The target was a cell wall hydrolase, with this sequence: MLDQALLCLATTIYMESAHEPREAQIAVGYVLMRRAEFEHKNVCNEMKRPAQFSWYGLVKPPSVIRQEYKNIAYRVLHRLEVDYSYGATHFHDTTIKKPRSWIGLQPVVKWSNLIFYKQGGSKYARNP

The starting binder was a nanobody, numbered sequentially along its chain: QVKLEESGGGSVQAGGSLRLSCAASGHIPRRVVMGWFRQVPGKEREGVARIKLGKDATWYADSVRDRFTISQDNAKNTVYLQMNSLKLEDTAIYYCTLISLGPMGSGVLTEVWGQGTQVTVSS

A model of the two together, with the target as the first chain:
């Protein structure tokens, strides 16, 4: 079944990071894969989860995704790229501030206009 | 703050065409969806068309698909709604909207609405 996970991953990379550097595009791909727990069957469902990806539910992506994004998606799906997100689970663009609900997430890397975050070590107990 | 300036509404006979414009100004976020809602008095607002600025990604309500086309001049932060083959049921107040896309996991940050422009289709 196919290339469903590949198409969902490529679509997300395009919609979130087209015109960003390759490293950012790869990092976005790894964030989605990590949230899908690296299970191919979960990729499309994670993309569709409410409030997870900014564009979903507001606009329809192009019916044909350019080959460059499919190539990146393929390599990320099969873990053939360095994880340029360095384990991130969240990201936002530089025109906004870190959300308050992201307390406990620490910045890991910035690639151009995208800042990536993961759960950081804390000296304080986390909420349940 | 973001400000929306709408133009292009008016009266037209059924079968005719109109083109709405909406220019965004102020501190416009990098990742936005712009578009149009419409409201017939006494009824709920309904989405008409949306476009993600700088991307080839649109959405249309079924009732307007193939008759309306949303487009953008990204350099001017302006969107256009070309409305062709207008019908009586297209009569409404059309509101330009700008939706600021939030960080992953936060959903929509803000919505900005224009003052609305009347479109009246007569037979």
């Amino acid at each position: 079944m196919l290339d469903q996970a590949l198409l969902c991953l490529a679509t997300t990379i395009y919609m979130e990071s087209a015109h960003e550097p390759r490293e950012a595009q790869i990092a976005v791909g790894y964030v989605l894969m990590r949230r899908a727990e690296f299970e191919h069957k979960n990729v499309c469902n994670e993309m569709k989860r409410p409030a997870q990806f900014s564009w979903y539910g507001l606009v329809k992506p192009p019916s044909v995704i350019r080959q460059e994004y499919k190539n990146i998606a393929y390599r990320v799906l099969h873990r053939l790229e360095v994880d340029y997100s360095y384990g991130a689970t969240h990201f936002h663009d530089t025109t906004i501030k870190k959300p308050r609900s992201w307390i406990g997430l620490q910045p890991v890397v910035k690639w151009s206009n995208l800042i990536f975050y993961k759960q950081g070590g804390s000296k304080y107990a986390r909420n349940p | 703050q973001v400000k929306l300036e709408e133009s292009g509404g008016g009266s037209v006979q059924a079968g005719g065409s109109l083109r709405l414009s909406c220019a965004a100004s102020g501190h416009i976020p990098r990742r936005v969806v712009m578009g149009w809602f419409r409201q017939v008095p006494g009824k709920e607002r309904e989405g008409v068309a949306r476009i993600k600025l700088g991307k080839d990604a649109t959405w249309y309500a079924d009732s307007v698909r193939d008759r309306f086309t949303i487009s953008q001049d990204n350099a001017k932060n302006t969107v256009y709604l070309q409305m062709n083959s207008l019908k009586l049921e297209d009569t409404a107040i059309y509101y330009c909207t700008l939706i600021s896309l939030g960080p992953m996991g936060s959903g929509v940050l803000t919505e900005v609405w224009g003052q609305g422009t009347q479109v009246t289709v007569s037979s």

Everything said here about structures and binding comes from computational prediction, not from measurement.

## Trial 1: K55H/V108M

The double substitution K55H/V108M was predicted to be beneficial relative to the starting design. In the binder's CDR2, K55 had rested against the target's Y14, M15 and A18. Histidine stayed against Y14 and A18 and added a hydrogen bond to the Y14 backbone, while the binder's K52 gained one to the backbone of target M15. Position 108, in CDR3, made no lasting contact as either valine or methionine.

The contacts pointed toward the histidine, but the two substitutions came together, so we could not credit either alone. Both were carried forward.

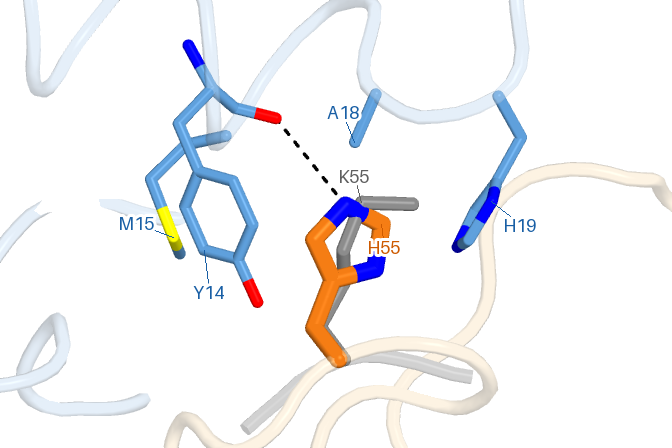
K55H is shown with the old side chain in gray, the new one in orange, and target residues Y14, M15, A18 and H19 in blue. Throughout, dashed lines are the polar contacts of just the one model drawn; the discussion ignores those that don't recur across predictions.

## Trial 2: K52M

The calculation favored K52M, also in CDR2, over the best design so far. The lysine had lain against target M15 and hydrogen-bonded to its backbone, whereas methionine only grazed the target's M15, W55 and V59. The binder's R31 now took over the bond to that backbone and gave up its salt bridge to target D93. Meanwhile, the backbone of binder G102 gained a hydrogen bond to target S54.

Why might a lighter touch help? Those three target side chains are largely nonpolar, and a charge placed among them may cost more in lost hydration than a hydrogen bond repays. M52 was kept.

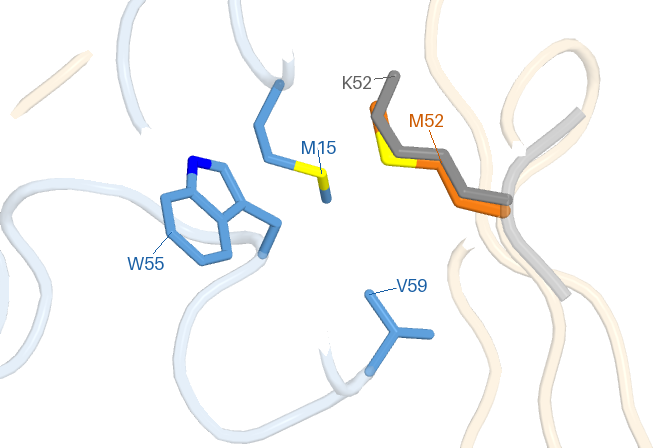
K52M is shown among target residues M15, W55 and V59.

## Trial 3: M108V

M108V restored the original CDR3 residue and was predicted to be advantageous. Methionine had found no stable partner, while valine brushed target L58. The binder's G105 also lost a backbone hydrogen bond to target Q52, so the contacts did not readily explain the gain. The result did suggest that histidine had been the useful half of the first trial. The best design so far now carried K52M/K55H.

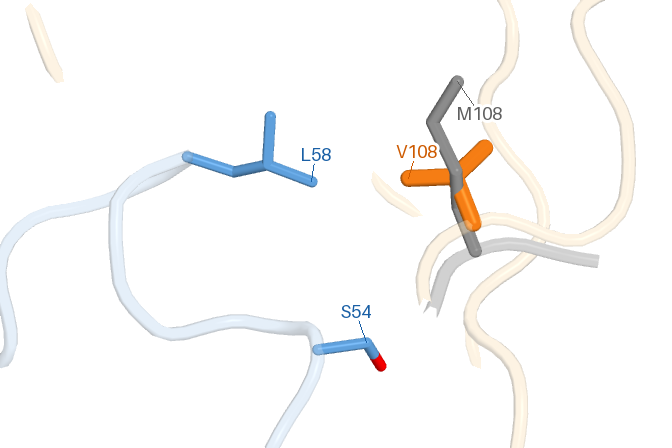
M108V is shown near target residues S54 and L58.

## Trial 4: D56E

Back in CDR2, D56E was predicted to be neutral. Aspartate and glutamate both sat against target P62, and both hydrogen-bonded to target Y14 through their own backbone. A main-chain bond need not depend on side-chain length, which probably explains why the extra methylene mattered so little. D56 stayed.

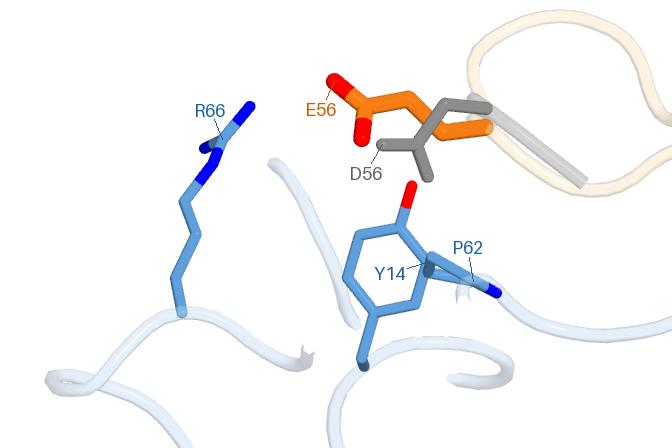
D56E is shown with target residues Y14, P62 and R66.

## Trial 5: L101H

In CDR3, L101H brought a large predicted loss. Leucine had nestled against the target's S54 and W55; histidine kept S54 but traded W55 for L58. The effects spread to other loops. The binder's R31 moved its hydrogen bond from the backbone of target M15 to that of E16 and regained the D93 salt bridge, while binder G54 lost its backbone bond to target H19.

A reasonable inference is that the surface beside the tryptophan suited an aliphatic side chain better than a polar ring. L101 was retained.

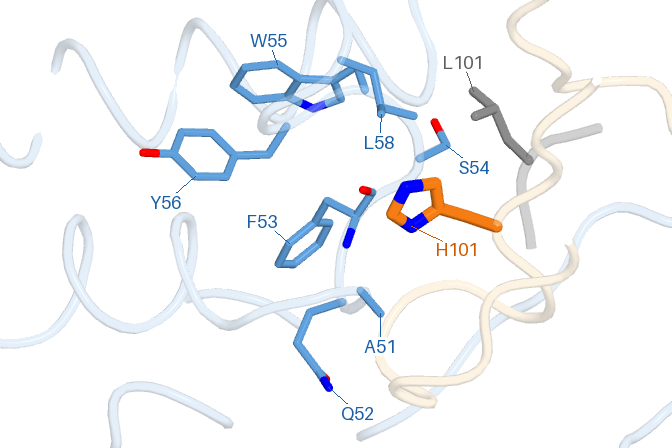
L101H is shown beside target residues including S54, W55 and L58.

## Trial 6: R31I

R31I, in CDR1, was predicted to be severely damaging. Arginine had formed a salt bridge with target E16, hydrogen-bonded to the M15 backbone and leaned on D93. Isoleucine, short and uncharged, preserved only the D93 contact. The binder's neighboring R30 picked up a salt bridge to D93, but that apparently could not replace the polar interactions of R31. The substitution was dropped.

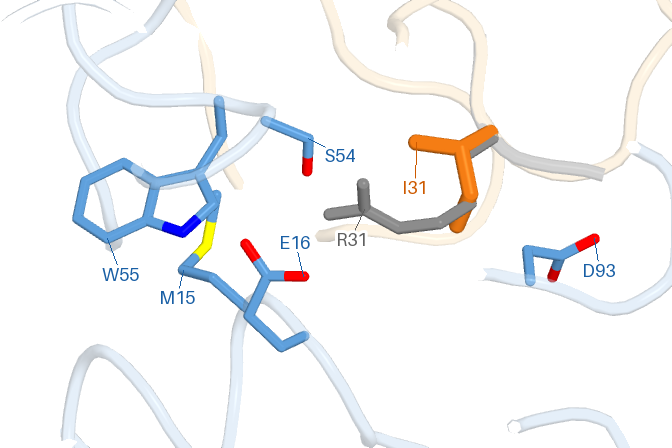
R31I is shown with target residues M15, E16, S54, W55 and D93.

## Trial 7: R30T

One position earlier, R30T was strongly disfavored by the calculation. This arginine had reached across the target's D93, T95 and N113, with a salt bridge to E20 and a backbone hydrogen bond to T95. Threonine managed only a hydrogen bond to T95. This acidic part of the target seemed to call for both length and positive charge, although the trial could not separate the two. R30 remained.

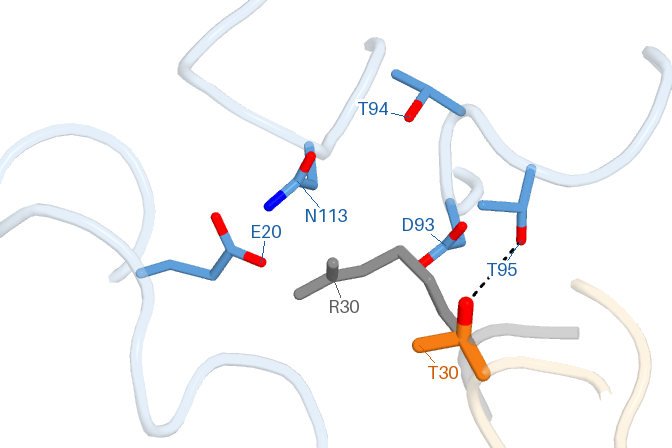
R30T is shown with target residues E20, D93, T94, T95 and N113.

## Trial 8: R31I/V108T

The pair R31I/V108T produced a large predicted loss. As before, I31 gave up the target's E16 and the M15 backbone, and binder R30 paired with target D93. In CDR3, threonine lost the faint contact that V108 had made with target L58, and binder M104 lost its backbone hydrogen bond to target W102.

Since R31I alone had been enough for a large loss, we learned little about V108T. Neither was carried forward.

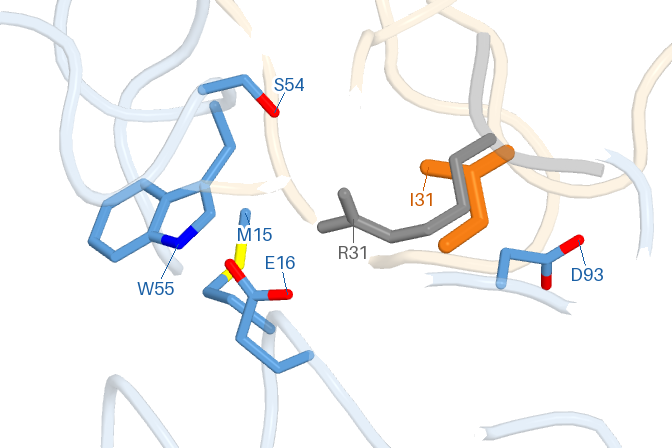
The R31I substitution of this pair is shown near target residues including M15, E16 and D93.

## Trial 9: D56H/L101R

D56H/L101R was predicted to be highly deleterious. In CDR2, histidine lost the contact with target P62 and the backbone bond to Y14, which it now only skimmed. In CDR3, arginine behaved much as histidine had at position 101, touching the target's S54 and L58 and leaving W55. The salt bridge from binder R30 to target E20 also disappeared, as did the hydrogen bonds from binder R31 to target M15 and from binder G102 to target S54.

This fitted a preference for a nonpolar residue at 101, though D56H may have shared the blame. The best design so far was unchanged.

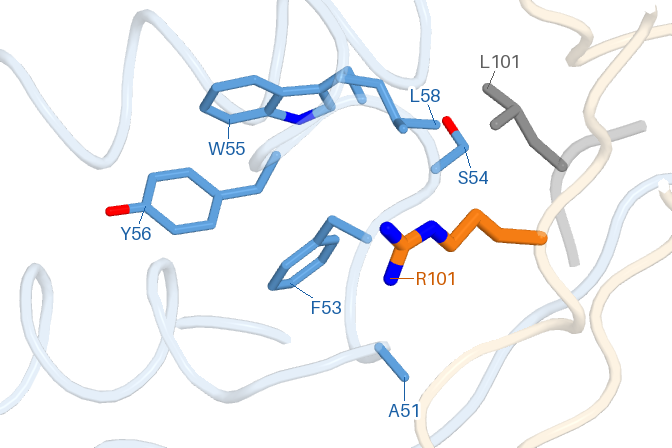
L101R is shown beside target residues including S54, W55 and L58.

## Trial 10: G105W

The calculation disfavored G105W in CDR3. Tryptophan kept glycine's backbone hydrogen bond to target A51 and spread across the target's R35, R49, A51 and Q52, while binder R30 lost contact with target D93.

So the position made more contact and still fared worse, which the contacts alone did not explain. Perhaps the loop needed glycine's conformational freedom, or the bulky ring suited this fairly polar surface poorly. G105 was kept.

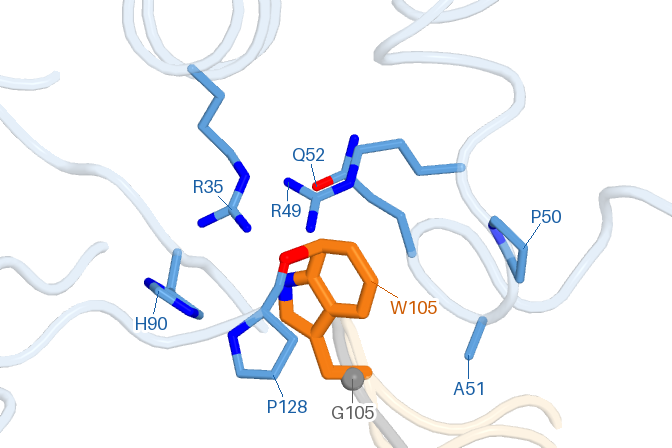
G105W is shown with target residues including R35, R49, A51 and Q52.

## Trial 11: L109F

Further along CDR3, L109F was predicted to be deleterious. Leucine had made glancing contact with target I96, and phenylalanine made no persistent contact at all. Within the same loop, G105 regained its backbone bond to target Q52, but M104 lost its bond to target W102. The larger ring may have shifted the loop, although the contacts offered no clear cause. L109 stayed.

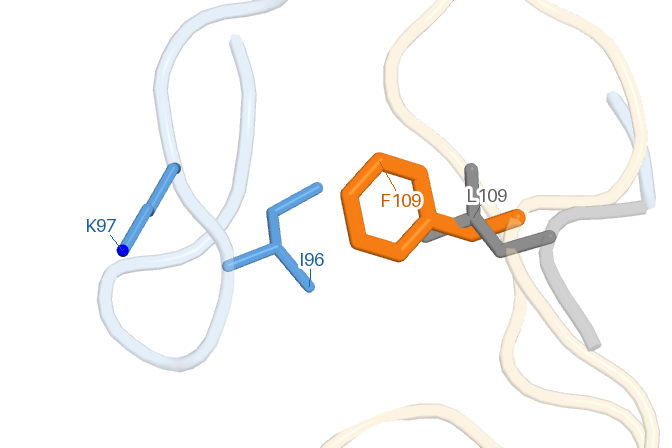
L109F is shown near target residues I96 and K97.

## Trial 12: H55F

H55F, in CDR2, gave a predicted gain. By this stage, histidine lay against the target's Y14 and M15 and hydrogen-bonded to the M15 backbone. Phenylalanine gave up that bond but covered A18 as well as Y14 and M15. In addition, binder R31 settled against target E16, and binder M52 against target V59.

As at position 52, a fit to largely nonpolar neighbors seemed to be worth more than a side-chain hydrogen bond. F55 joined the best design so far.

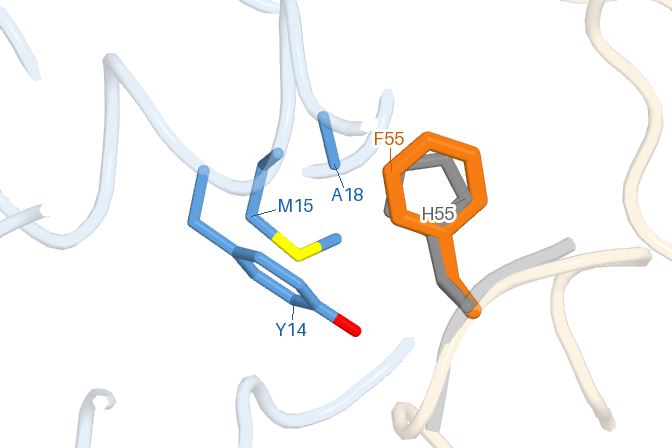
H55F is shown against target residues Y14, M15 and A18.

## Trial 13: R31I

With F55 in place, R31I was again predicted to be severely damaging. The salt bridge to target E16 and the bond to the M15 backbone vanished, and isoleucine scarcely reached D93. New contacts elsewhere, including the salt bridge from binder R30 to target D93, did not compensate. The change in CDR2 had apparently not eased the need for arginine, so R31 was retained.

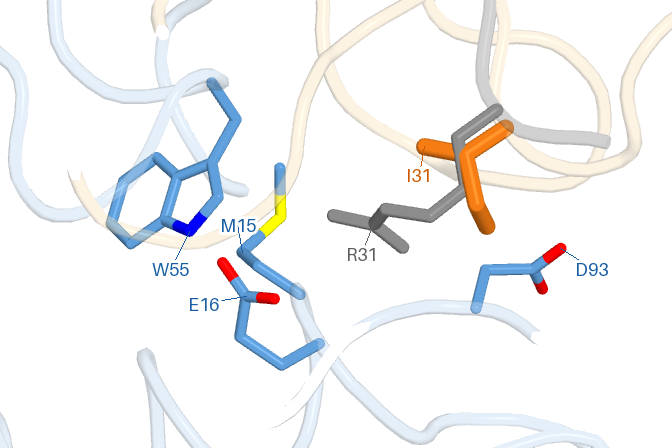
R31I is shown with target residues M15, E16, W55 and D93.

## Trial 14: P103L

P103L, in CDR3, led to a predicted loss. Proline had fitted among the target's H92, I96, P99 and W102, and leucine kept all but H92. Binder G102 gained a backbone bond to target D93, but binder R31 lost its salt bridge to target E16, and binder G54 its bond to target H19.

Both residues are nonpolar, so proline's advantage may have come from its compact shape and its restraint on the backbone. P103 remained.

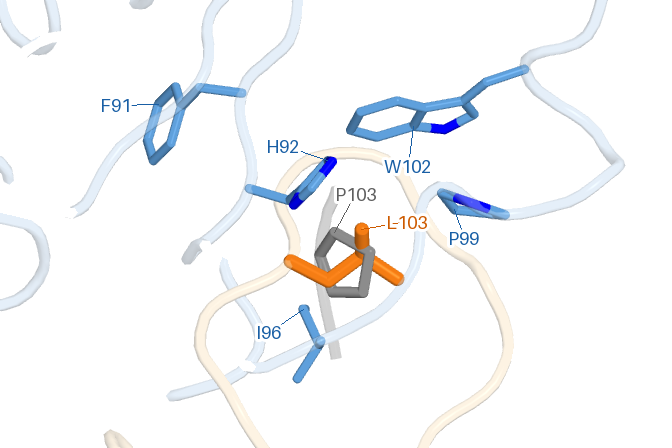
P103L is shown among target residues F91, H92, I96, P99 and W102.

## Trial 15: S106T

S106T, also in CDR3, was predicted to be beneficial. Serine had only brushed the target's A51 and P99. Threonine rested against P99 and formed a backbone-to-backbone hydrogen bond with A51, although binder M104 lost contact with target F53. The added methyl group plausibly supplied some packing, while the branched side chain may have steadied the backbone. T106 was carried forward.

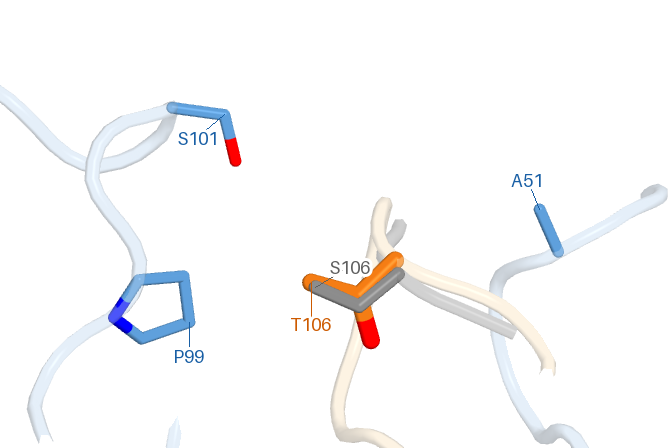
S106T is shown with target residues A51, P99 and S101.

## The resulting design and what the target favors

The best design overall carried K52M/K55F/S106T. The calculation strongly favored it over the starting nanobody, and its interface was predicted with confidence.

Its sequence was: QVKLEESGGGSVQAGGSLRLSCAASGHIPRRVVMGWFRQVPGKEREGVARIMLGFDATWYADSVRDRFTISQDNAKNTVYLQMNSLKLEDTAIYYCTLISLGPMGTGVLTEVWGQGTQVTVSS

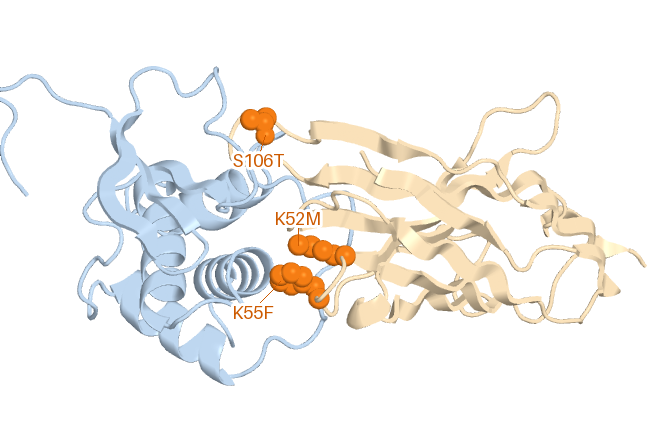
The whole final complex is shown with the target in pale blue, the binder in pale orange, and the side chains that differ from the start as orange spheres.

So what did this target want from a binder? In CDR1, the predictions favored arginines at 30 and 31, facing the target's acidic E16, E20 and D93. In CDR2, they favored nonpolar side chains, with methionine at 52 against target V59 and phenylalanine at 55 against target Y14 and M15. Either acidic residue was tolerated at 56.

In CDR3, they favored leucine at 101 beside target W55, proline at 103, glycine at 105 and threonine at 106, with valine preferred to methionine at 108. This loop also made backbone hydrogen bonds to the target's A51, Q52, S54 and W102. The binder's R50, T58 and M104 took part in the modelled interface too, but were never varied.

The predictions argued against replacing either CDR1 arginine with a short, uncharged residue, putting a polar side chain at 101, exchanging the proline at 103 for leucine, or adding aromatic bulk at 105 or 109.